The target is a MarR family transcriptional regulator from Halobacteria.

Target sequence: MRKSGKWMVLLDERILELFVESDEDYMSVSEIAEHPRIPYSSQYVGQRSRKLANHGLLYAVGNGMYTLTDEGEAYLKGEYNAAENGNAEVSTSEDAGETQDEA

Starting antibody Fv, with VH and VL each numbered sequentially: VH: EVQLQESGPGLVKPSQSLSLTCTVTGYSITSDQWWNWLRQLPGNKLEWMGYITPSGYTYYNPSLKRRISITRDTSKNQFFLQLNSVTTEDTATYYCARDDVFESNSLDYWGQGTSVTVSS VL: DIQMTQTTSSLSASLGDRVTISCRASQDVSNVLNWYQQKPDGTVKLLIYYASSLHSGVPSRFSGSGSGTDYSLTISNLDQDDIATYFCQQNYKRTPTFGGGTKLEIK

Predicted complex (target, then binder):
């Protein structure tokens, strides 16, 4: 079962699935938005594609072009937990266990 | 205007950890851009080390993956490099840089660089 | 990883000359190719992105060209300010890689 994050919406799943189904390694936002199973504007598809890239499920090569990462493929197989990506924050509690907070 | 500035110790002993800070002014590190560490090894060898995204996701050069950590403190608008178990081969000038990833897909702002020597 | 090769490691030319610096990728990088200038003091600036797009504030005597695996940076009307080392970089694959640099000196 896929392990989605609270940041994710249904369109994110549809976008990632297109990359697995496509014969092409790279797709533009325009190409994604033109797909019959994507009933959303290229602007909204673009916003979600950036979000997917910032969470490591897509890789952005600029000019609206993206490719699927290994993490994105693993997510679709239920092998990657998309809920956790903030472990790079610096902890302010130096005496406690390994937690990261702002402060 | 966007400015980046590296800081940290210039001398580190072998087997210890290298820790550097990049201080960013004029742009929030949680906005749309990706935040990178690079180094220039002897012989003009520029090596990309890794990045942290606005959401806190990190990705590292496979050659460094076991030794590198990139973190941030968003309240101070800073991001950090830690490189563990250093050897003399980690002697380099270290740079932080911003990647305009969604538009130009290029490193459009660089820090001035900080020299780090690994020596006993 | 994609290897980037700049076969010319140093280049000497006169003020006012036109020079061309070459860069070859080990595989097609689809014009996702950038050029950087590193001054002698170590400062680095973006010159060209997407093979041929001029970065804001860069003089028009800099130009980029090429496609596929073969790319070039051309500097026309060389100026004293152009003394630097020039690096190409691909950002097409997830691990960006750089050429070895071409050092430009003016006689």
């Amino acid at each position: 079962m896929r392990k989605s994050g609270k940041w994710m919406v249904l369109l994110d799943e549809r976008i990632l699935e297109l990359f697995v189904e496509s014969d092409e390694d790279y797709m533009s936002v325009s190409e994604i938005a033109e797909h019959p199973r994507i009933p959303y504007s290229s602007q909204y598809v673009g916003q979600r594609s950036r979000k997917l890239a910032n969470h490591g499920l897509l890789y952005a090569v600029g000019n609206g072009m993206y490719t699927l990462t290994d993490e994105g493929e693993a997510y679709l197989k239920g092998e990657y937990n998309a809920a956790e990506n903030g472990n790079a924050e610096v902890s302010t509690s130096e005496d406690a266990g390994e937690t990261q907070d702002e402060a | 205007e966007v400015q980046l500035q590296e800081s940290g110790p210039g001398l580190v002993k072998p087997s210890q950890s290298l820790s550097l800070t990049c201080t960013v002014t004029g742009y929030s590190i949680t906005s749309d851009q990706w935040w990178n560490w690079l180094r220039q090894l002897p012989g003009n060898k520029l090596e990309w080390m890794g990045y942290i995204t606005p959401s806190g996701y990190t990705y590292y050069n496979p050659s460094l993956k076991r030794r590198i950590s990139i973190t941030r403190d968003t309240s101070k608008n800073q991001f950090f490099l830690q490189l563990n178990s250093v050897t003399t081969e980690d002697t380099a000038t270290y740079y932080c840089a911003r990647d305009d990833v969604f538009e130009s897909n290029s490193l459009d702002y660089w820090g001035q660089g900080t020299s780090v020597t690994v020596s006993s | 990883d994609i290897q980037m090769t700049q076969t010319t490691s140093s280049l000497s030319a006169s003020l006012g000359d036109r020079v061309t610096i070459s860069c070859r990728a080990s595989q097609d990088v689809s014009n996702v190719l950038n050029w950087y200038q590193q001054k002698p003091d170590g400062t680095v600036k973006l010159l060209i992105y997407y093979a041929s797009s001029l970065h804001s504030g860069v003089p028009s005597r800099f130009s980029g060209s090429g496609s596929g695996t073969d790319y070039s940076l051309t500097i026309s009307n060389l100026d004293q300010d152009d003394i630097a080392t020039y690096f190409c970089q691909q950002n097409y694959k997830r691990t960006p890689t750089f050429g070895g640099g071409t050092k430009l000196e003016i006689k």

All structures and outcomes described here come from computation, not from measurement.

The first variant carries VH I52V, and predicted binding is essentially unchanged. The isoleucine in CDR-H2 has no consistent contact with the target, and valine only grazes target A88, so the lost methyl group seems to matter little. Isoleucine is kept.

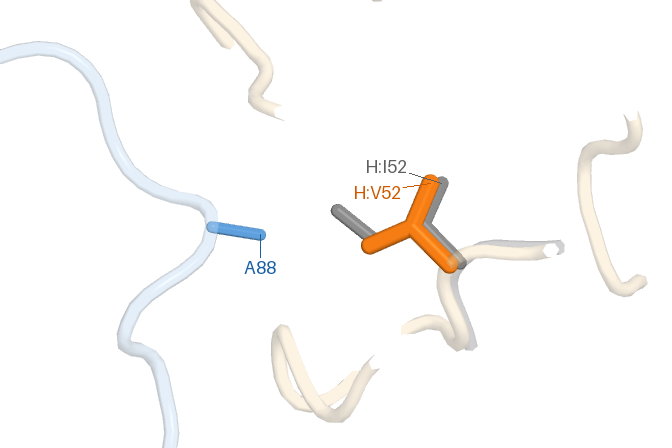
VH I52V near target A88, with the old side chain gray, the new one orange and the target blue. Each close-up shows one of several predicted models, with close polar atoms joined by dashes; the discussion ignores those that don't recur across predictions.

VH S55N/VL Y92D is a much poorer predicted binder. In the starting design, VH S55 hydrogen-bonds to the backbone of target N54 and rests against target N54 and H55, while VL Y92 lies against target Y26 and bonds to it through its own backbone. The variant cannot be placed reliably on the target, and the effects of the two substitutions cannot be separated.

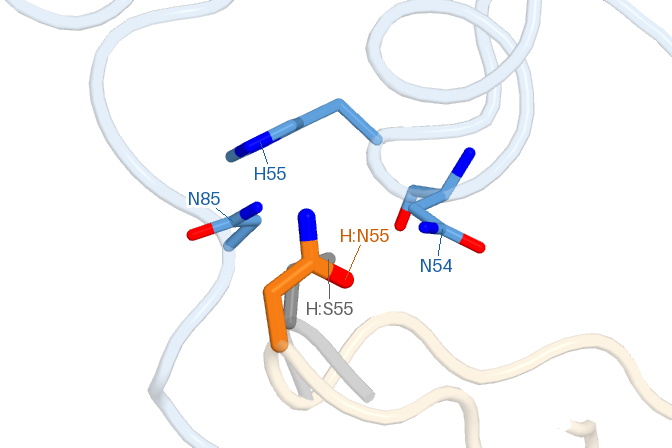
VH S55N, superimposed on the earlier pose, with target N54, H55 and N85.

With VL Y50N, computed binding goes down sharply. This CDR-L2 tyrosine covers target G62 and N63 and hydrogen-bonds to the backbone of target V61 and N63. Asparagine gives no dependable binding mode, perhaps because it lacks the reach and broad surface of the ring.

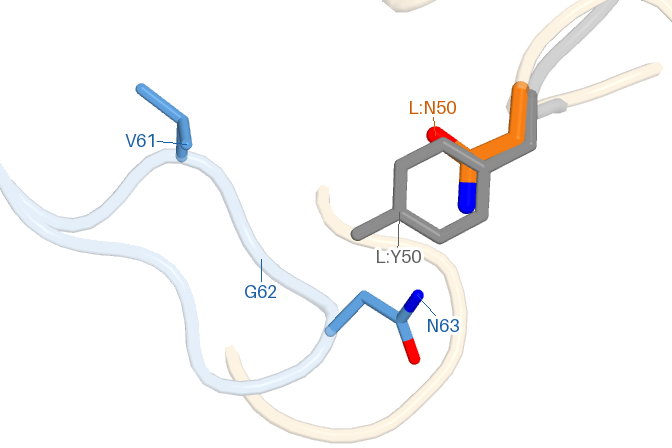
VL Y50N, superimposed on the earlier pose, with target V61, G62 and N63.

VH Y57R is predicted to impair binding severely. The tyrosine sits against target H55 and G56 and hydrogen-bonds to target E71. Arginine could in principle pair with that glutamate, yet no convincing complex emerges, suggesting that the site needs the flat ring more than a complementary charge.

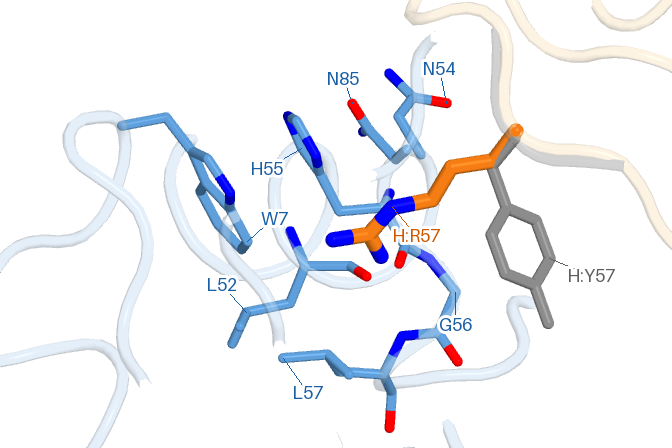
VH Y57R, superimposed on the earlier pose, with target residues including H55 and G56.

For VH F102L/VL K93Q, predicted binding is greatly reduced. VH F102, in CDR-H3, nestles among target R50, A53, N54, A60 and Y66, whereas VL K93 bonds to target Y59 through its backbone, which glutamine also has. The lost ring is thus the likelier cause, but this double variant, whose placement is uncertain, cannot establish that.

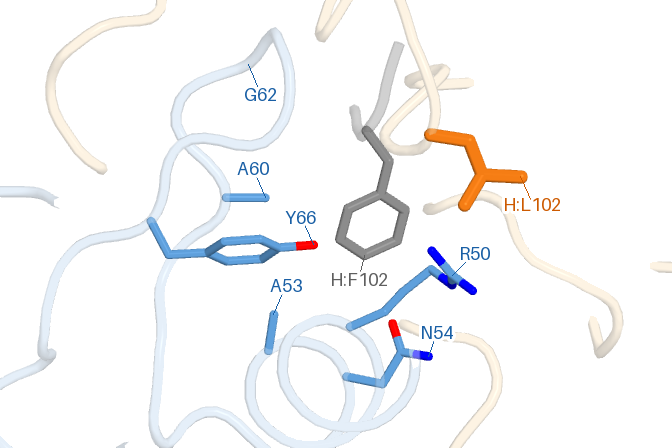
VH F102L among target R50, A53, N54, A60, G62 and Y66.

VL R94K makes a far poorer predicted binder. The CDR-L3 arginine lies along target Y59 and T69 and forms a salt bridge with target E71. Lysine preserves the charge but yields no reliable pose, so the broad, planar guanidinium group probably matters too.

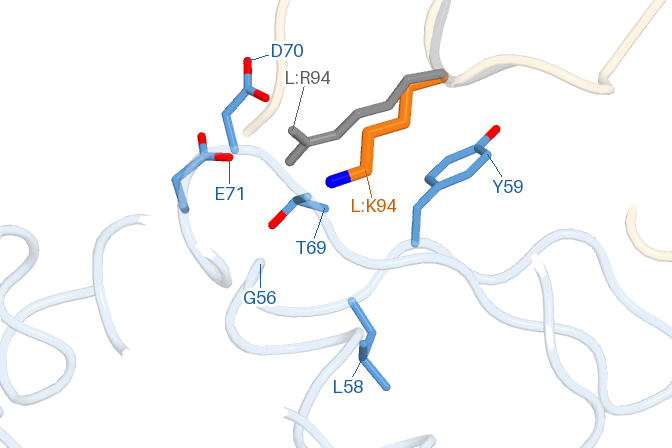
VL R94K, superimposed on the earlier pose, with target residues including Y59, T69 and E71.

With VH F102E, computed binding drops steeply. A carboxylate replaces the ring that lay among target A53, A60 and Y66, and the complex is no longer well defined. The cost of burying a charge on this largely nonpolar patch may add to the loss of aromatic packing.

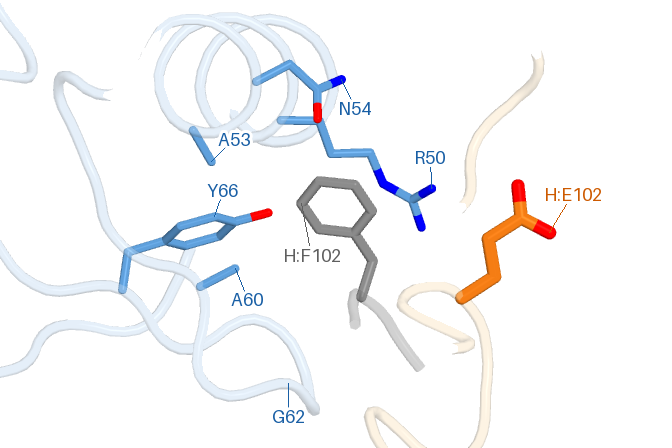
VH F102E, superimposed on the earlier pose, with target residues including R50, A53, A60 and Y66.

VH G56Y/V101F greatly reduces predicted binding. VH G56 only brushes target N85, and VH V101 rests on target A60. Both substitutions add bulk, and the first also removes glycine's backbone freedom. Crowding is plausible, but without a trustworthy pose or single variants it cannot be assigned to either site.

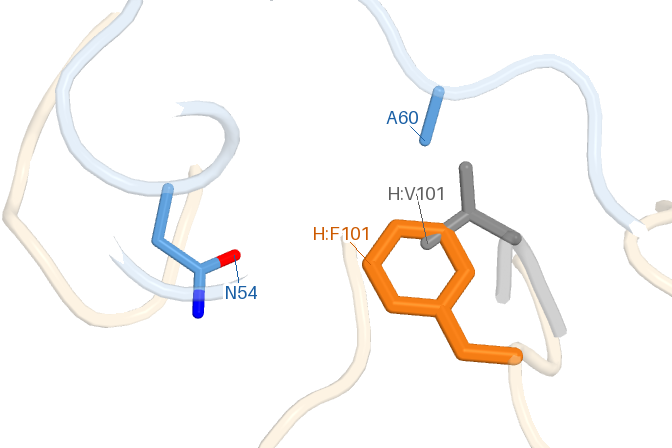
VH V101F, superimposed on the earlier pose, with target N54 and A60.

VH F102V/VL Y92D is a poorer predicted binder. Valine retains only a glancing contact with target R50, while the aspartate hydrogen-bonds to target Y26 without the tyrosine's packing. The antibody shifts, bringing VL V32 against target V61, but VH D32 and E103 lose their salt bridges to target R50, and VH N105 loses its bond to the backbone of target V61. The phenylalanine may help hold these polar contacts in register, although the VL substitution could contribute. The starting sequence remains the best design so far.

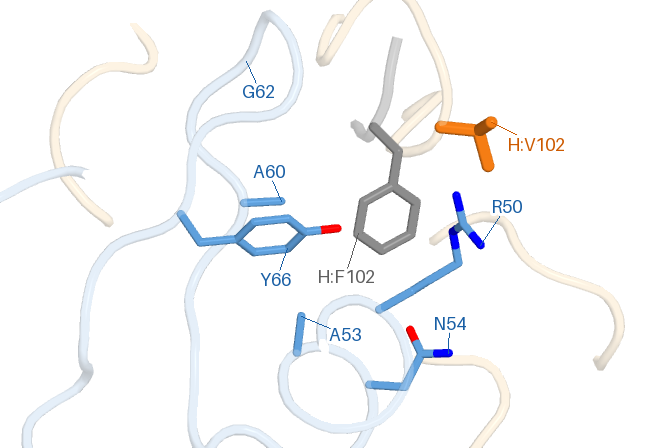
VH F102V among target R50, A53, N54, A60, G62 and Y66.

VL S30R is predicted to improve binding. Neither serine nor arginine at this CDR-L1 position touches the target consistently, so the contacts do not explain the gain. The substitution is carried forward.

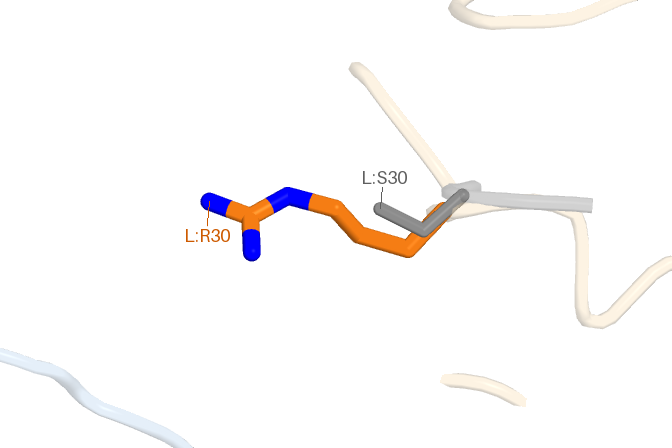
VL S30R, with no target residue near enough to be shown.

On this new background, VH F102L sends computed binding far down. Leucine is hydrophobic but neither as large nor as flat as phenylalanine, and it gives no credible pose. Here the substitution is damaging by itself. Together with the glutamate and valine variants, this suggests that the patch around target A53, A60 and Y66 needs the shape of the ring.

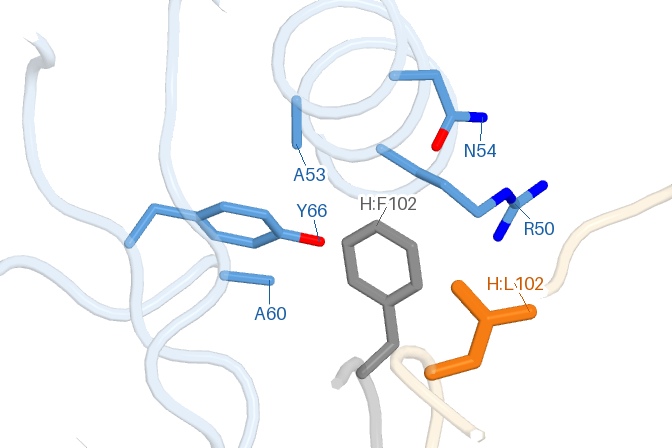
VH F102L among target R50, A53, N54, A60 and Y66.

With VH T58Y/Y60N, computed binding goes up. Previously, VH T58 just reached target A88 and VH Y60 had no lasting contact. Now VH Y58 lies against target N85 and G86 and pairs its backbone with those of target N85 and N87, while the backbone of VH N60 bonds to target N87. The pose adjusts, so that VH Y57 meets target G86, VH Y59 meets target N87, and VL Y50 regains a bond to the backbone of target V61. Engaging the target's N85–N87 loop probably accounts for the gain, though neither substitution can be credited alone. Both join the best design so far.

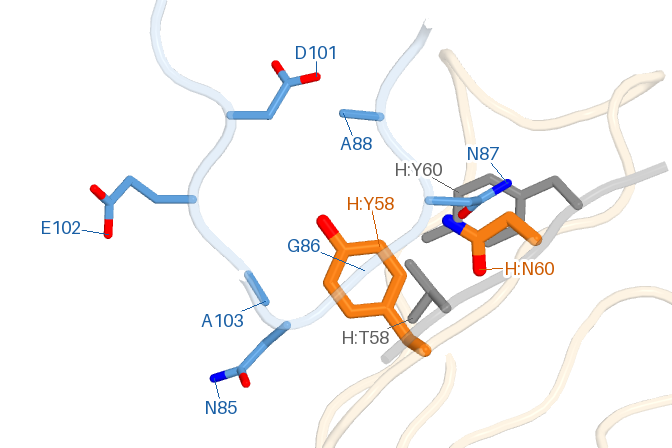
VH T58Y/Y60N with target N85 to A88 and D101 to A103.

VH Y59N reduces predicted binding. Asparagine gives up the tyrosine's packing against target N87, and neighboring VH Y58 loses its hold on target N85 and G86. A new contact between VH N105 and target G62 does not compensate. An aromatic residue here may help seat CDR-H2 against the target loop.

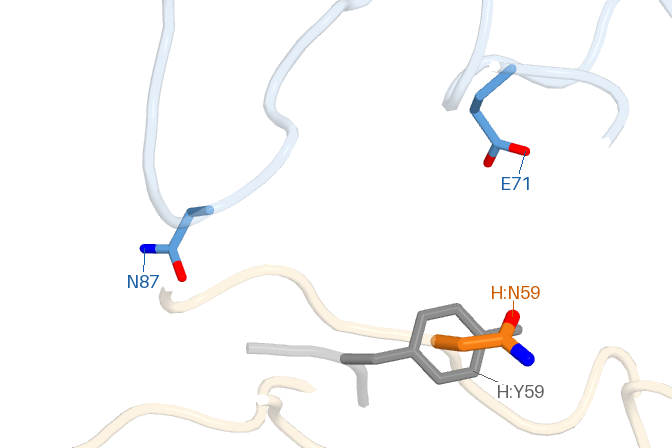
VH Y59N with target E71 and N87.

VH Y59F/N105D is a much poorer predicted binder. The first substitution removes only a hydroxyl from the ring beside target N87. The second alters a residue that touches target V61 and hydrogen-bonds to its backbone. An aspartate side chain cannot donate such a bond, making it the stronger suspect, but the pose is unresolved and neither change is tested alone.

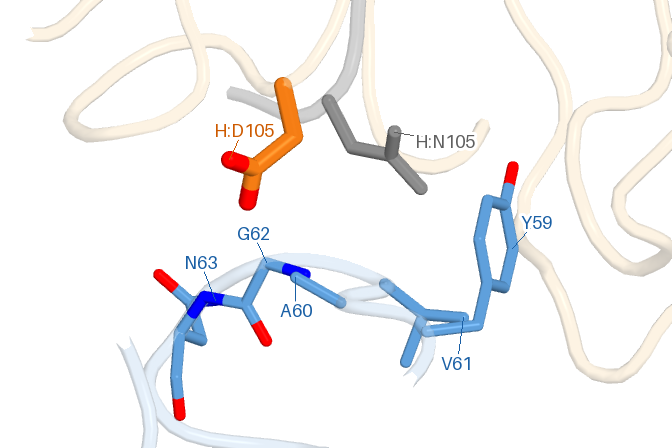
VH N105D, superimposed on the earlier pose, with target Y59 to N63.

For VL N91P, predicted binding is improved. Asparagine bonds to target Y59 through both side chain and backbone, and proline keeps only the backbone bond. VL Y50 also loses its packing against target G62 and its bonds to the backbone of target V61 and N63. These losses do not explain an improvement, though proline may stiffen CDR-L3 in a suitable shape. This variant becomes the best design so far.

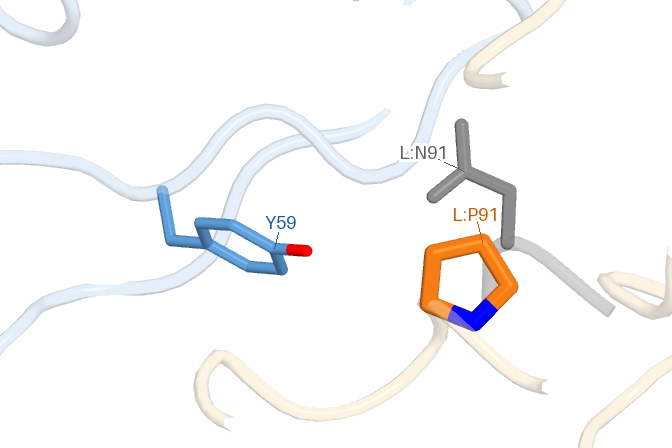
VL N91P beside target Y59.

VH T53S/Y59W leaves predicted binding about the same. Like threonine, serine touches target N54 and bonds to its backbone, so the methyl group appears dispensable. VH Y59 by now only skims target E71 and N87. Tryptophan settles against target E71, and VH N60 gains a hydrogen bond to target N87. With no net benefit, the pair is not kept.

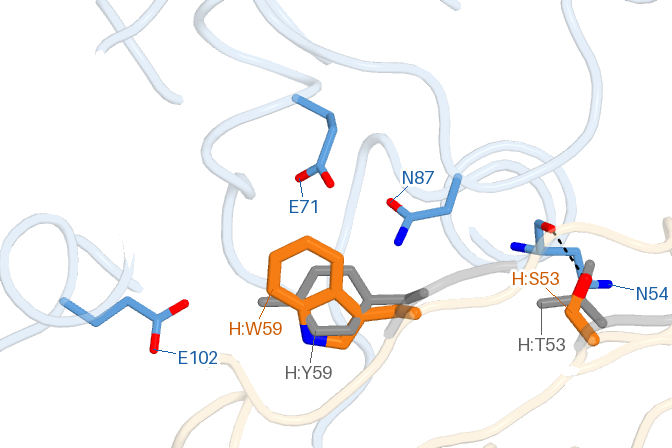
VH T53S/Y59W with target N54, E71, N87 and E102.

With VH Y58F, computed binding holds roughly level. The tyrosine contacts target G86 and pairs backbones with target N87, whereas phenylalanine makes no persistent contact. The contacts do not explain why this costs so little, but the hydroxyl seems inessential. Tyrosine stays.

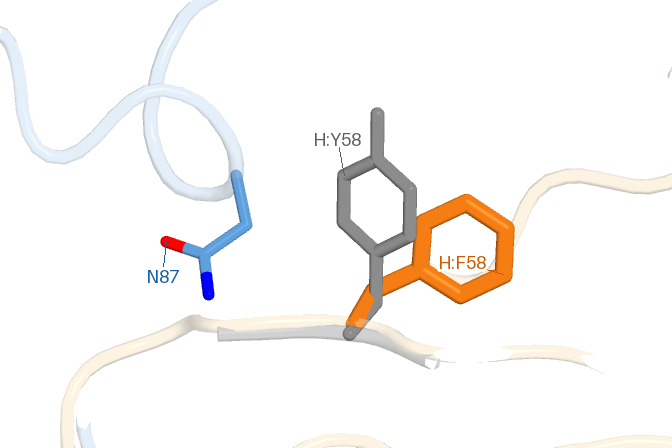
VH Y58F near target N87, with the old binder superimposed on the new pose.

The best design overall combines VH T58Y/Y60N with VL S30R/N91P. It is a far better predicted binder than the starting antibody, and its interface is modelled with confidence.

Final sequence: VH: EVQLQESGPGLVKPSQSLSLTCTVTGYSITSDQWWNWLRQLPGNKLEWMGYITPSGYYYNNPSLKRRISITRDTSKNQFFLQLNSVTTEDTATYYCARDDVFESNSLDYWGQGTSVTVSS VL: DIQMTQTTSSLSASLGDRVTISCRASQDVRNVLNWYQQKPDGTVKLLIYYASSLHSGVPSRFSGSGSGTDYSLTISNLDQDDIATYFCQQPYKRTPTFGGGTKLEIK

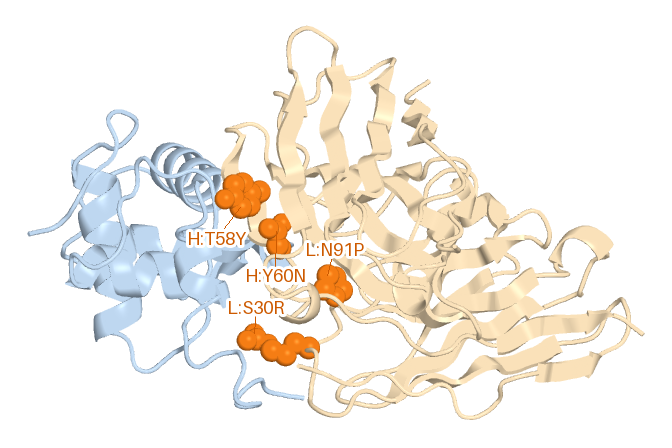
The final complex, with the target pale blue, the binder pale orange and the side chains that differ from the start as orange spheres.

Against this target, the predictions favor an interface built on phenylalanine at VH 102 for the patch around target A53, A60 and Y66, tyrosine at VH 57 for target H55, G56 and E71, and arginine at VL 94 for target Y59, T69 and E71. Around these, the modelled complex places VH W34 against target A53 and Y59, small hydroxyl side chains at VH 53 and 55 against target N54, VH E103 beside target R50, VH N105 at the backbone of target V61, and VL Y92 against target Y26.

The predictions also favor VH Y58 and N60 together near the target's N85–N87 loop, an aromatic residue at VH 59, proline at VL 91 and arginine at VL 30, the last two for reasons the contacts do not reveal. Tyrosine is preferred to asparagine at VL 50, at least in the starting design. The changes to avoid are replacing the central rings with aliphatic or charged side chains and exchanging VL R94 for lysine: at these sites, matching hydrophobicity or charge alone does not preserve predicted binding.